User: A phenylalanine sits third from the end of my target, a Pirin family protein from Pseudomonadota, offering a flat, greasy ring to a binder.

The target reads: MIHIHTSSSVPEGHHVRVNRLMPVPGLRNFDPFVLWDHFDISSGGFPAHPHRGFEAITYMFAGGMQHKDNLGNEGTVHAGGAQRFTAGRDIEHSEMPDQHAEGIQLWINLPQRQKLIAPSYQQVEKADIIETSENGIRTSHIVGKQGAIQLQTDVEYLDIHMQTGSSLQREIPSGMRGFIYVLQGELSLSQHRLSINQAALIELETSLVIKAHCEVHLMWCFGQPLHQPIFQHGPFVD

My starting nanobody reads: QVQLQESGGGLVQAGGSLRLSCAASGSIKSFDSMGWYRQAPGKQREFVAISVKKDTYIAGSVKGRFTISRDNAKNTVYLQMNSLEPEDTAVYYCNVEADFETYWGQGTQVTVSA

A model of the two together, with the target as the first chain:
């Protein structure tokens, strides 16, 4: 089952606008995923704020994003790198651009049994992220079997670049649901065409065949559904 | 769609107390969260306190001195600030969220003199 959804430009943080796939009124979450924002900012940012009950990944396309938190972690992740925080019981952090920052913020719900775990942080650089290349398709493995970032939940999260005319056939890990999100170009998936800021939300499929009509940049984001109620209230996911 | 009116700021001596209020008006009848941020001159805006449903969270830097409460019937959030220090001097901003949209107030000045 495949459903197309277009992200919306929304205000966020301080003087920031993002392209948000979820949460929005028409797509509040997609278990296990509870937030997806594409940011491209040169001023403002995300002042110190609290979180609990989920894990978040910031994956960078360009520039740098400065992270500071109340656990004493401090660092800047640059293009091709990623950082993850686990908010479990709680965390306070800020995220500010180092002059410019473009990337993705992804939130993944924690199962109820893990919502009180201690907070933690992981940062990886571009060099720590495995990149594979075949048949005109370049894939960076952020989370999953070859992924550099560790989560409490079972997720496959990939950055995929496709040359014009290339075709990707990829199996979806058993039981996972998720989406692909187009950042650049136009592609075909089944009888659907997708372009910039569109996602294909996918469930009950075992594989996808994606055909690039030009140079394509997309994110691949799949995870095991938790089958638990999601109570999202601003920065908290209970 | 939402109008936020902060009040209660002013000048106070160190060790004193202030109570800030933020009343939300407009077409939205309820809010997922209501809270407070602050921005000192030359610094980034920072989190102070948030009320989410019946839960509250207070920033570590003011925990034990500040408390937050809200009156859902009036769509008003309050920040009680006790044992104020000169480092608490900032513009305090109300922030609310409804239906995944965030709204900011214009801010109220709090000045704590030594």

Reply: That is target F236. Numbering runs sequentially along each chain, without an antibody scheme. All the structures and binding outcomes here come from computation, not measurement.

User: The starting nanobody is the baseline, and it has no reliable pose to supply contacts. Does V52L+Y57F+I58F+F100R, spanning its CDR2 and CDR3, strengthen binding?

Reply: No, predicted binding gets weaker. The mutant's placement is just as uncertain, so contacts cannot explain why.

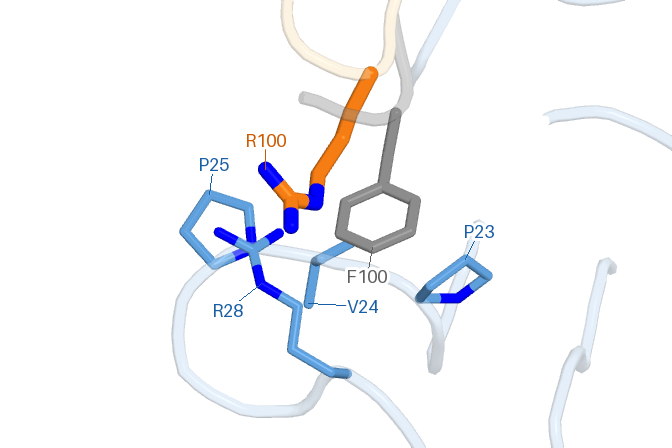
F100R near target P23, V24, P25 and R28, with the old side chain gray, the new one orange and target residues blue. Each close-up shows one of several predicted models, with close polar atoms joined by dashes; only those that persist from model to model count as bonds in the text.

User: Characterise D55S+F100G+T102A, which trims side chains in the same loops.

Reply: Binding is predicted to be impaired. The mutant drops an acid, a ring and a hydroxyl, and still finds no dependable pose.

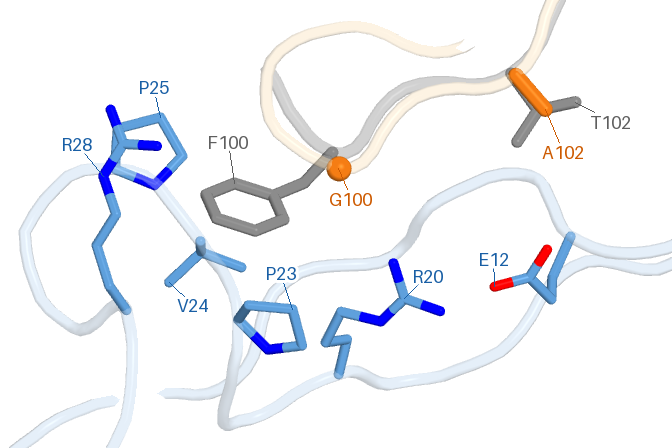
F100G+T102A with target E12, R20, P23 and R28.

User: Does Y57S+D99S, one serine in each of those loops, improve recognition?

Reply: No, modelled recognition worsens. With neither design convincingly docked, the cause is unclear.

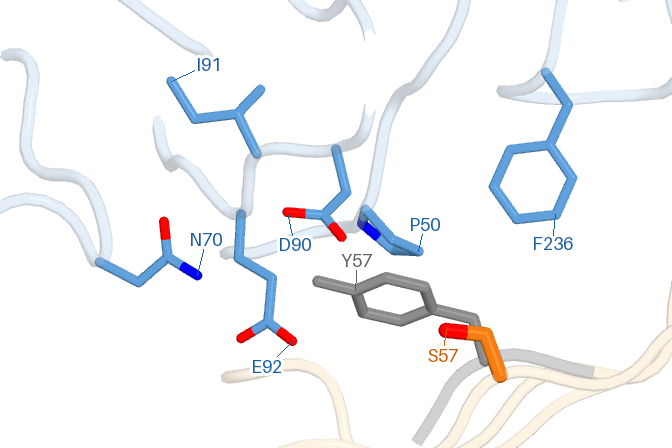
Y57S with target P50, E92 and F236.

User: Is S33V+K53S+D55R+I58Y, in CDR1 and CDR2, a gain or a loss?

Reply: Seemingly a loss in predicted binding. Again there is no trustworthy interface to interpret, and the starting sequence stays.

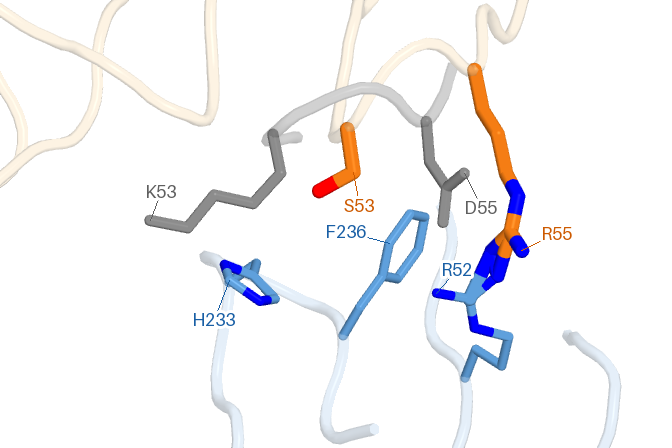
D55R+K53S with target R52, H233 and F236.

User: Should V52A+E97T, in CDR2 and CDR3, be avoided?

Reply: No, it boosts predicted binding and becomes the baseline. A credible pose appears, with binder A52 against target F236 and binder T97 against target G234. A smaller side chain may make room for the ring, and losing the acid may ease burial, but the two effects cannot be separated.

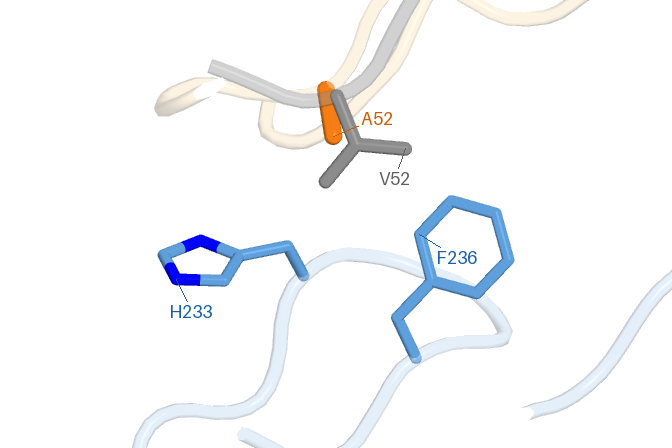
V52A with target H233 and F236.

User: In CDR3, T97 rests on target G234. F100 lies against target P23, V24 and R28, with a backbone hydrogen bond to R20. Is T97Y+F100T likely to hurt?

Reply: No, it is predicted to help, and both replacements carry forward. Y97 keeps target G234, while T100 keeps only P23 and V24. Binder D99 gains a salt bridge to target R28, perhaps because the departing ring frees that arginine. Some contacts disappear, including binder A52's with target F236, so the explanation is incomplete.

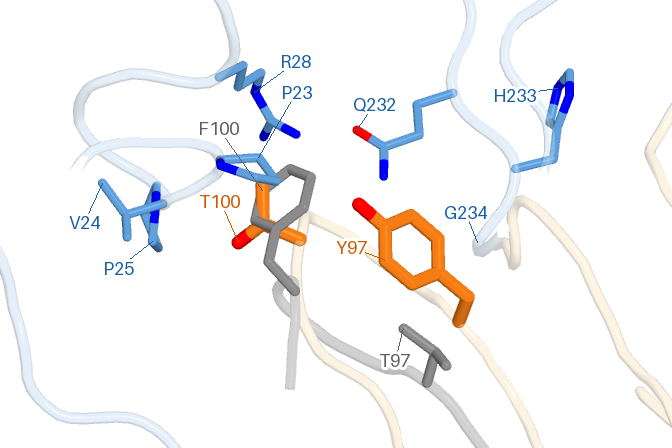
F100T+T97Y with target P23, V24, R28 and G234.

User: Does K53G+D55R+I58Y+T102M strengthen binding? Binder K53 leans on target H233, binder D55 pairs with target R52, and the other two have no lasting contacts.

Reply: Yes, predicted binding strengthens, making this the baseline. R55 forms a salt bridge with target D238 and lies against target R52 despite their shared charge. M102 covers target P11, E12 and G13, while G53 and Y58 only graze the surface. Framework R45 also engages target H14 and P47, though some CDR2 contacts go. The new ion pair and methionine packing plausibly help. D55R and I58Y were in an earlier losing mutant, so context seems to matter.

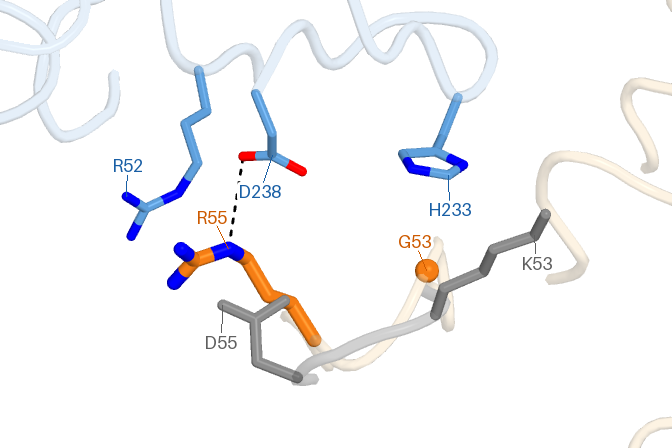
D55R+K53G with target R52, H233 and D238.

User: Characterise K54E+T56L+M102K. The two CDR2 residues make no regular contact, while M102 covers target P11 to G13.

Reply: Predicted binding is severely impaired. E54 and L56 stay unengaged. K102 gains a salt bridge to target E12 but gives up the methionine's packing, and binder R45 loses target H14 and P47. An exposed ion pair may be poor compensation for that close fit.

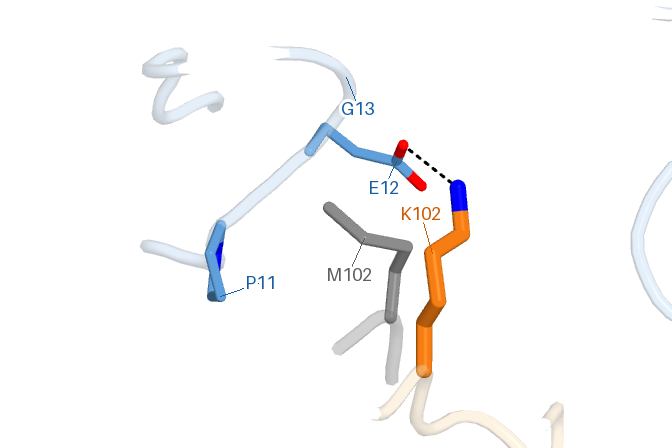
M102K with target P11, E12 and G13.

User: Binder R55 pairs with target D238. Binder Y97 now hydrogen-bonds to target E12 and contacts G234 and P235. Does R55D+Y97Q improve recognition?

Reply: No, modelled recognition worsens sharply, and the pose becomes unreliable. Aspartate could repel target D238, and glutamine lacks tyrosine's broad face. Earlier baselines docked with D55, however, so its charge alone is an insufficient explanation.

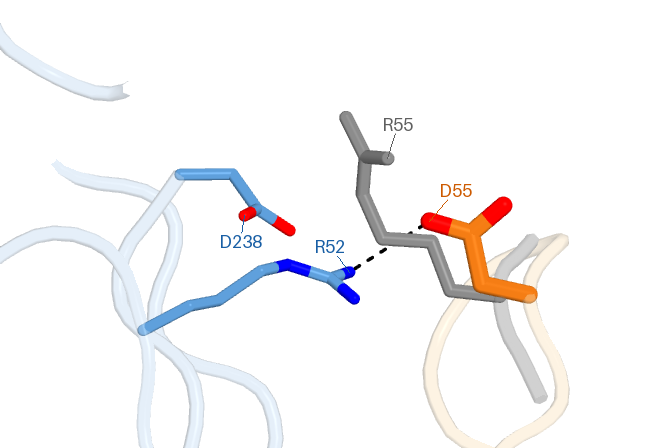
R55D with target R52 and D238.

User: Is G53M+R55M+Y57H+D99Y a gain or a loss? Besides R55's salt bridge, binder Y57 contacts target P50 and F236 and hydrogen-bonds to target R52. G53 brushes target H233, and D99 brushes target P25 and R28.

Reply: Seemingly a large loss in predicted binding. M53 settles against target H233, and Y99 adds packing and hydrogen bonds around target V24 and R28. But M55 cannot pair with target D238, H57 loses target P50, and binder Y97 leaves target P235. The added contacts apparently fail to cover those losses.

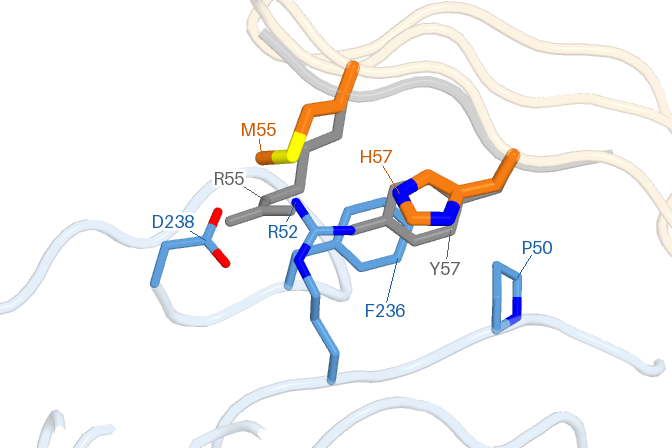
Y57H+R55M with target P50, R52, F236 and D238.

User: Should S33N+R55K+Y57H+Y58F be avoided? R55 and Y57 sit as before, S33 skims target H233 to P235, and Y58 skims target E92.

Reply: Yes, predicted binding drops steeply, leaving no reliable pose. Lysine keeps the positive charge but lacks arginine's flat tip, which might matter here. With three other replacements present, that remains a guess.

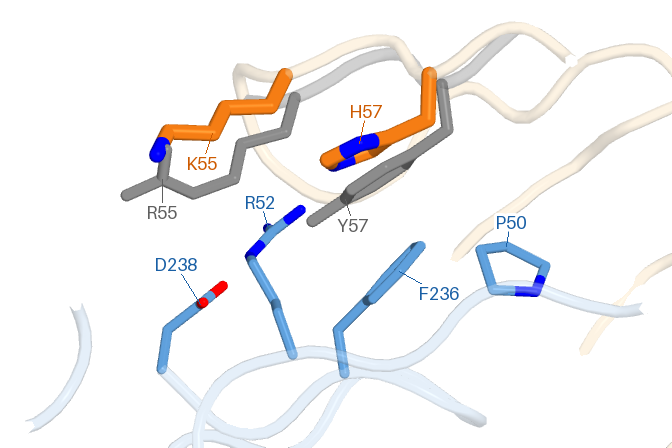
Y57H+R55K with target P50, R52, F236 and D238.

User: Binder A52 is back against target F236, and Y97 still meets target E12, G234 and P235. Is A52Q+Y97Q likely to hurt?

Reply: Yes, the model expects it to hurt badly, and the nanobody no longer docks convincingly. Glutamine may crowd the space alanine occupies, while at binder position 97 it removes an aromatic surface.

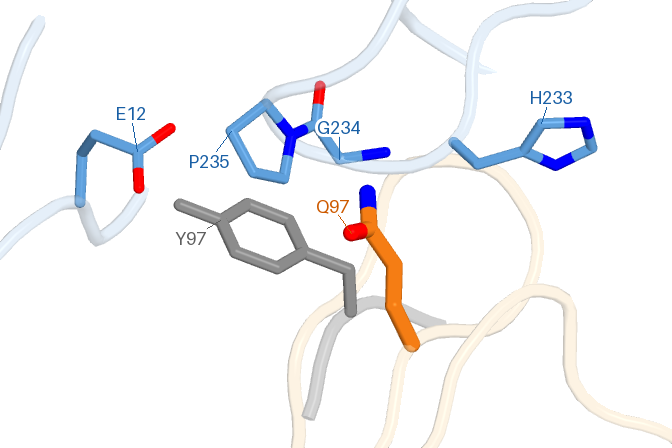
Y97Q with target E12, H233, G234 and P235.

User: Does K29S+D32G+E101G strengthen binding? In CDR1, D32 sits against target H233. K29 and CDR3's E101 have no consistent partners.

Reply: Yes, predicted binding strengthens, and this becomes the baseline. The new residues touch the target only lightly, but their neighbours engage. Binder F31 meets target Q232 and forms a backbone-to-backbone hydrogen bond with G234, while binder Y97 hydrogen-bonds to target R20. A few contacts go, including Y97's with target P235. Smaller, uncharged residues may let the loops settle closer.

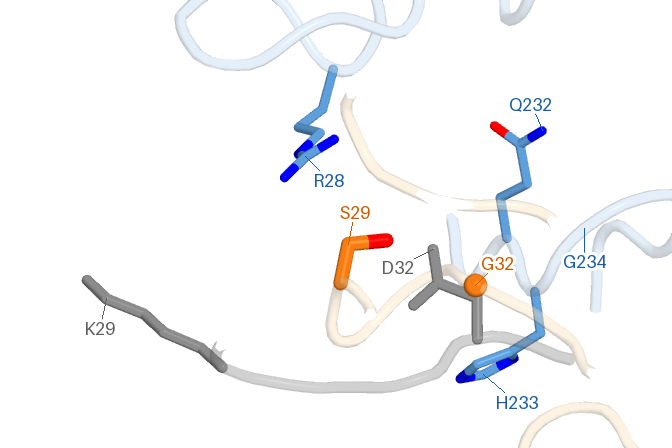
D32G+K29S with target R28, Q232, H233 and G234.

User: Characterise G32F+R55N+Y57N+Y58F. G32 grazes target H233 and G234, R55 pairs with target D238, Y57 lies on target F236, and Y58 grazes target E92.

Reply: Binding is predicted to be impaired. F32 reaches target H233 and N57 keeps F236, but N55 makes no salt bridge and F58 no lasting contact. Binder F31 also loses target Q232. The missing ion pair and a disturbed CDR1 are plausible causes.

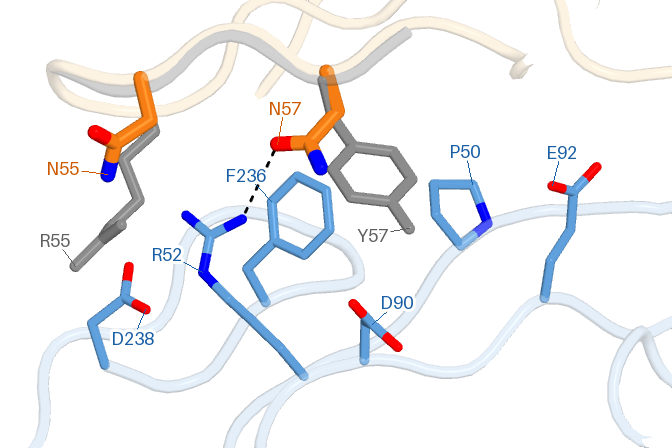
Y57N+R55N with target P50, R52, F236 and D238.

User: Does I50L+A52D+Y97Q improve recognition? Binder I50 touches target P50 and F236, binder A52 touches target H233 and F236, and Y97 meets target R20 and G234.

Reply: No, modelled recognition is far worse. L50 adds target P235, but D52 loses F236 and brings its charge near target D238, probably causing repulsion. Q97 drops the bond to target R20, and binder F31 loses both target Q232 and its backbone bond to G234.

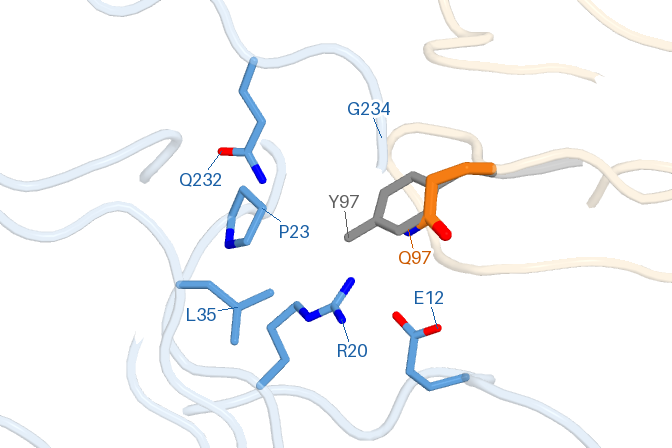
Y97Q with target R20, Q232 and G234.

User: Is A52V+R55S+T100F a gain or a loss? A52 and R55 keep those same partners, while T100 now just brushes target V10 and P11.

Reply: Seemingly a heavy loss in predicted binding. V52 retains target H233 and F236, and F100 finds target P25. S55 cannot form the salt bridge to target D238, though, and binder F31 again loses target Q232 and G234. The bulkier residues may shift the fit.

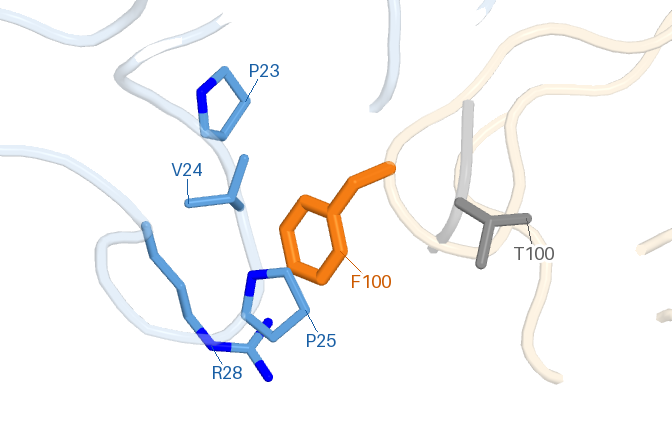
T100F with target P23, V24, P25 and R28, the old binder laid onto the new pose.

User: Which design comes out best, and what does this target want?

Reply: The best is the baseline reached with K29S+D32G+E101G. Its predicted binding is far better than the starting nanobody's, with a moderately confident interface.

Its sequence is: QVQLQESGGGLVQAGGSLRLSCAASGSISSFGSMGWYRQAPGKQREFVAISAGKRTYYAGSVKGRFTISRDNAKNTVYLQMNSLEPEDTAVYYCNVYADTGMYWGQGTQVTVSA

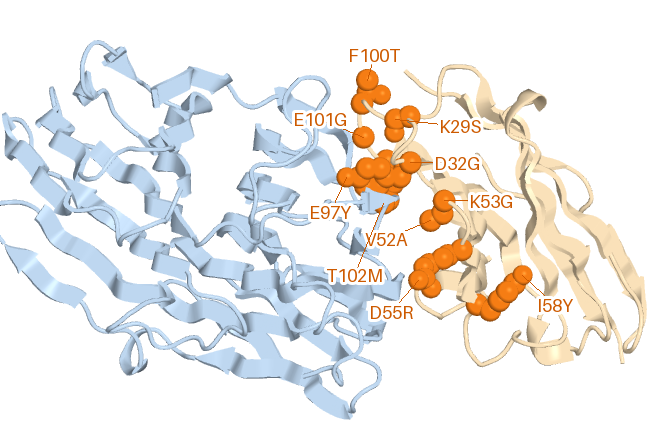
The whole final complex, with the target pale blue, the binder pale orange and side chains that differ from the start as orange spheres.

The predictions favor nonpolar packing around target F236, supplied by binder I50, a small A52 and an aromatic Y57. They favor arginine at binder 55 to reach target D238, and tyrosine at binder 97 to lie on target G234 and bond to R20. Small CDR1 residues accompany binder F31's backbone bond to target G234.

At the edges, binder D99 offers an acid to target R28, and binder M102, Y103 and W104 lay large side chains along target P11 to H14. Binder framework residues Y37, R45 and F47 cover the target's stretch from P47 to P50.

The predictions disfavor bulk or negative charge at binder 52, glutamine at 97, lysine at 102, and giving up the binder's R55 or Y57. Every mutant carries several replacements, so these preferences are inferred from combinations.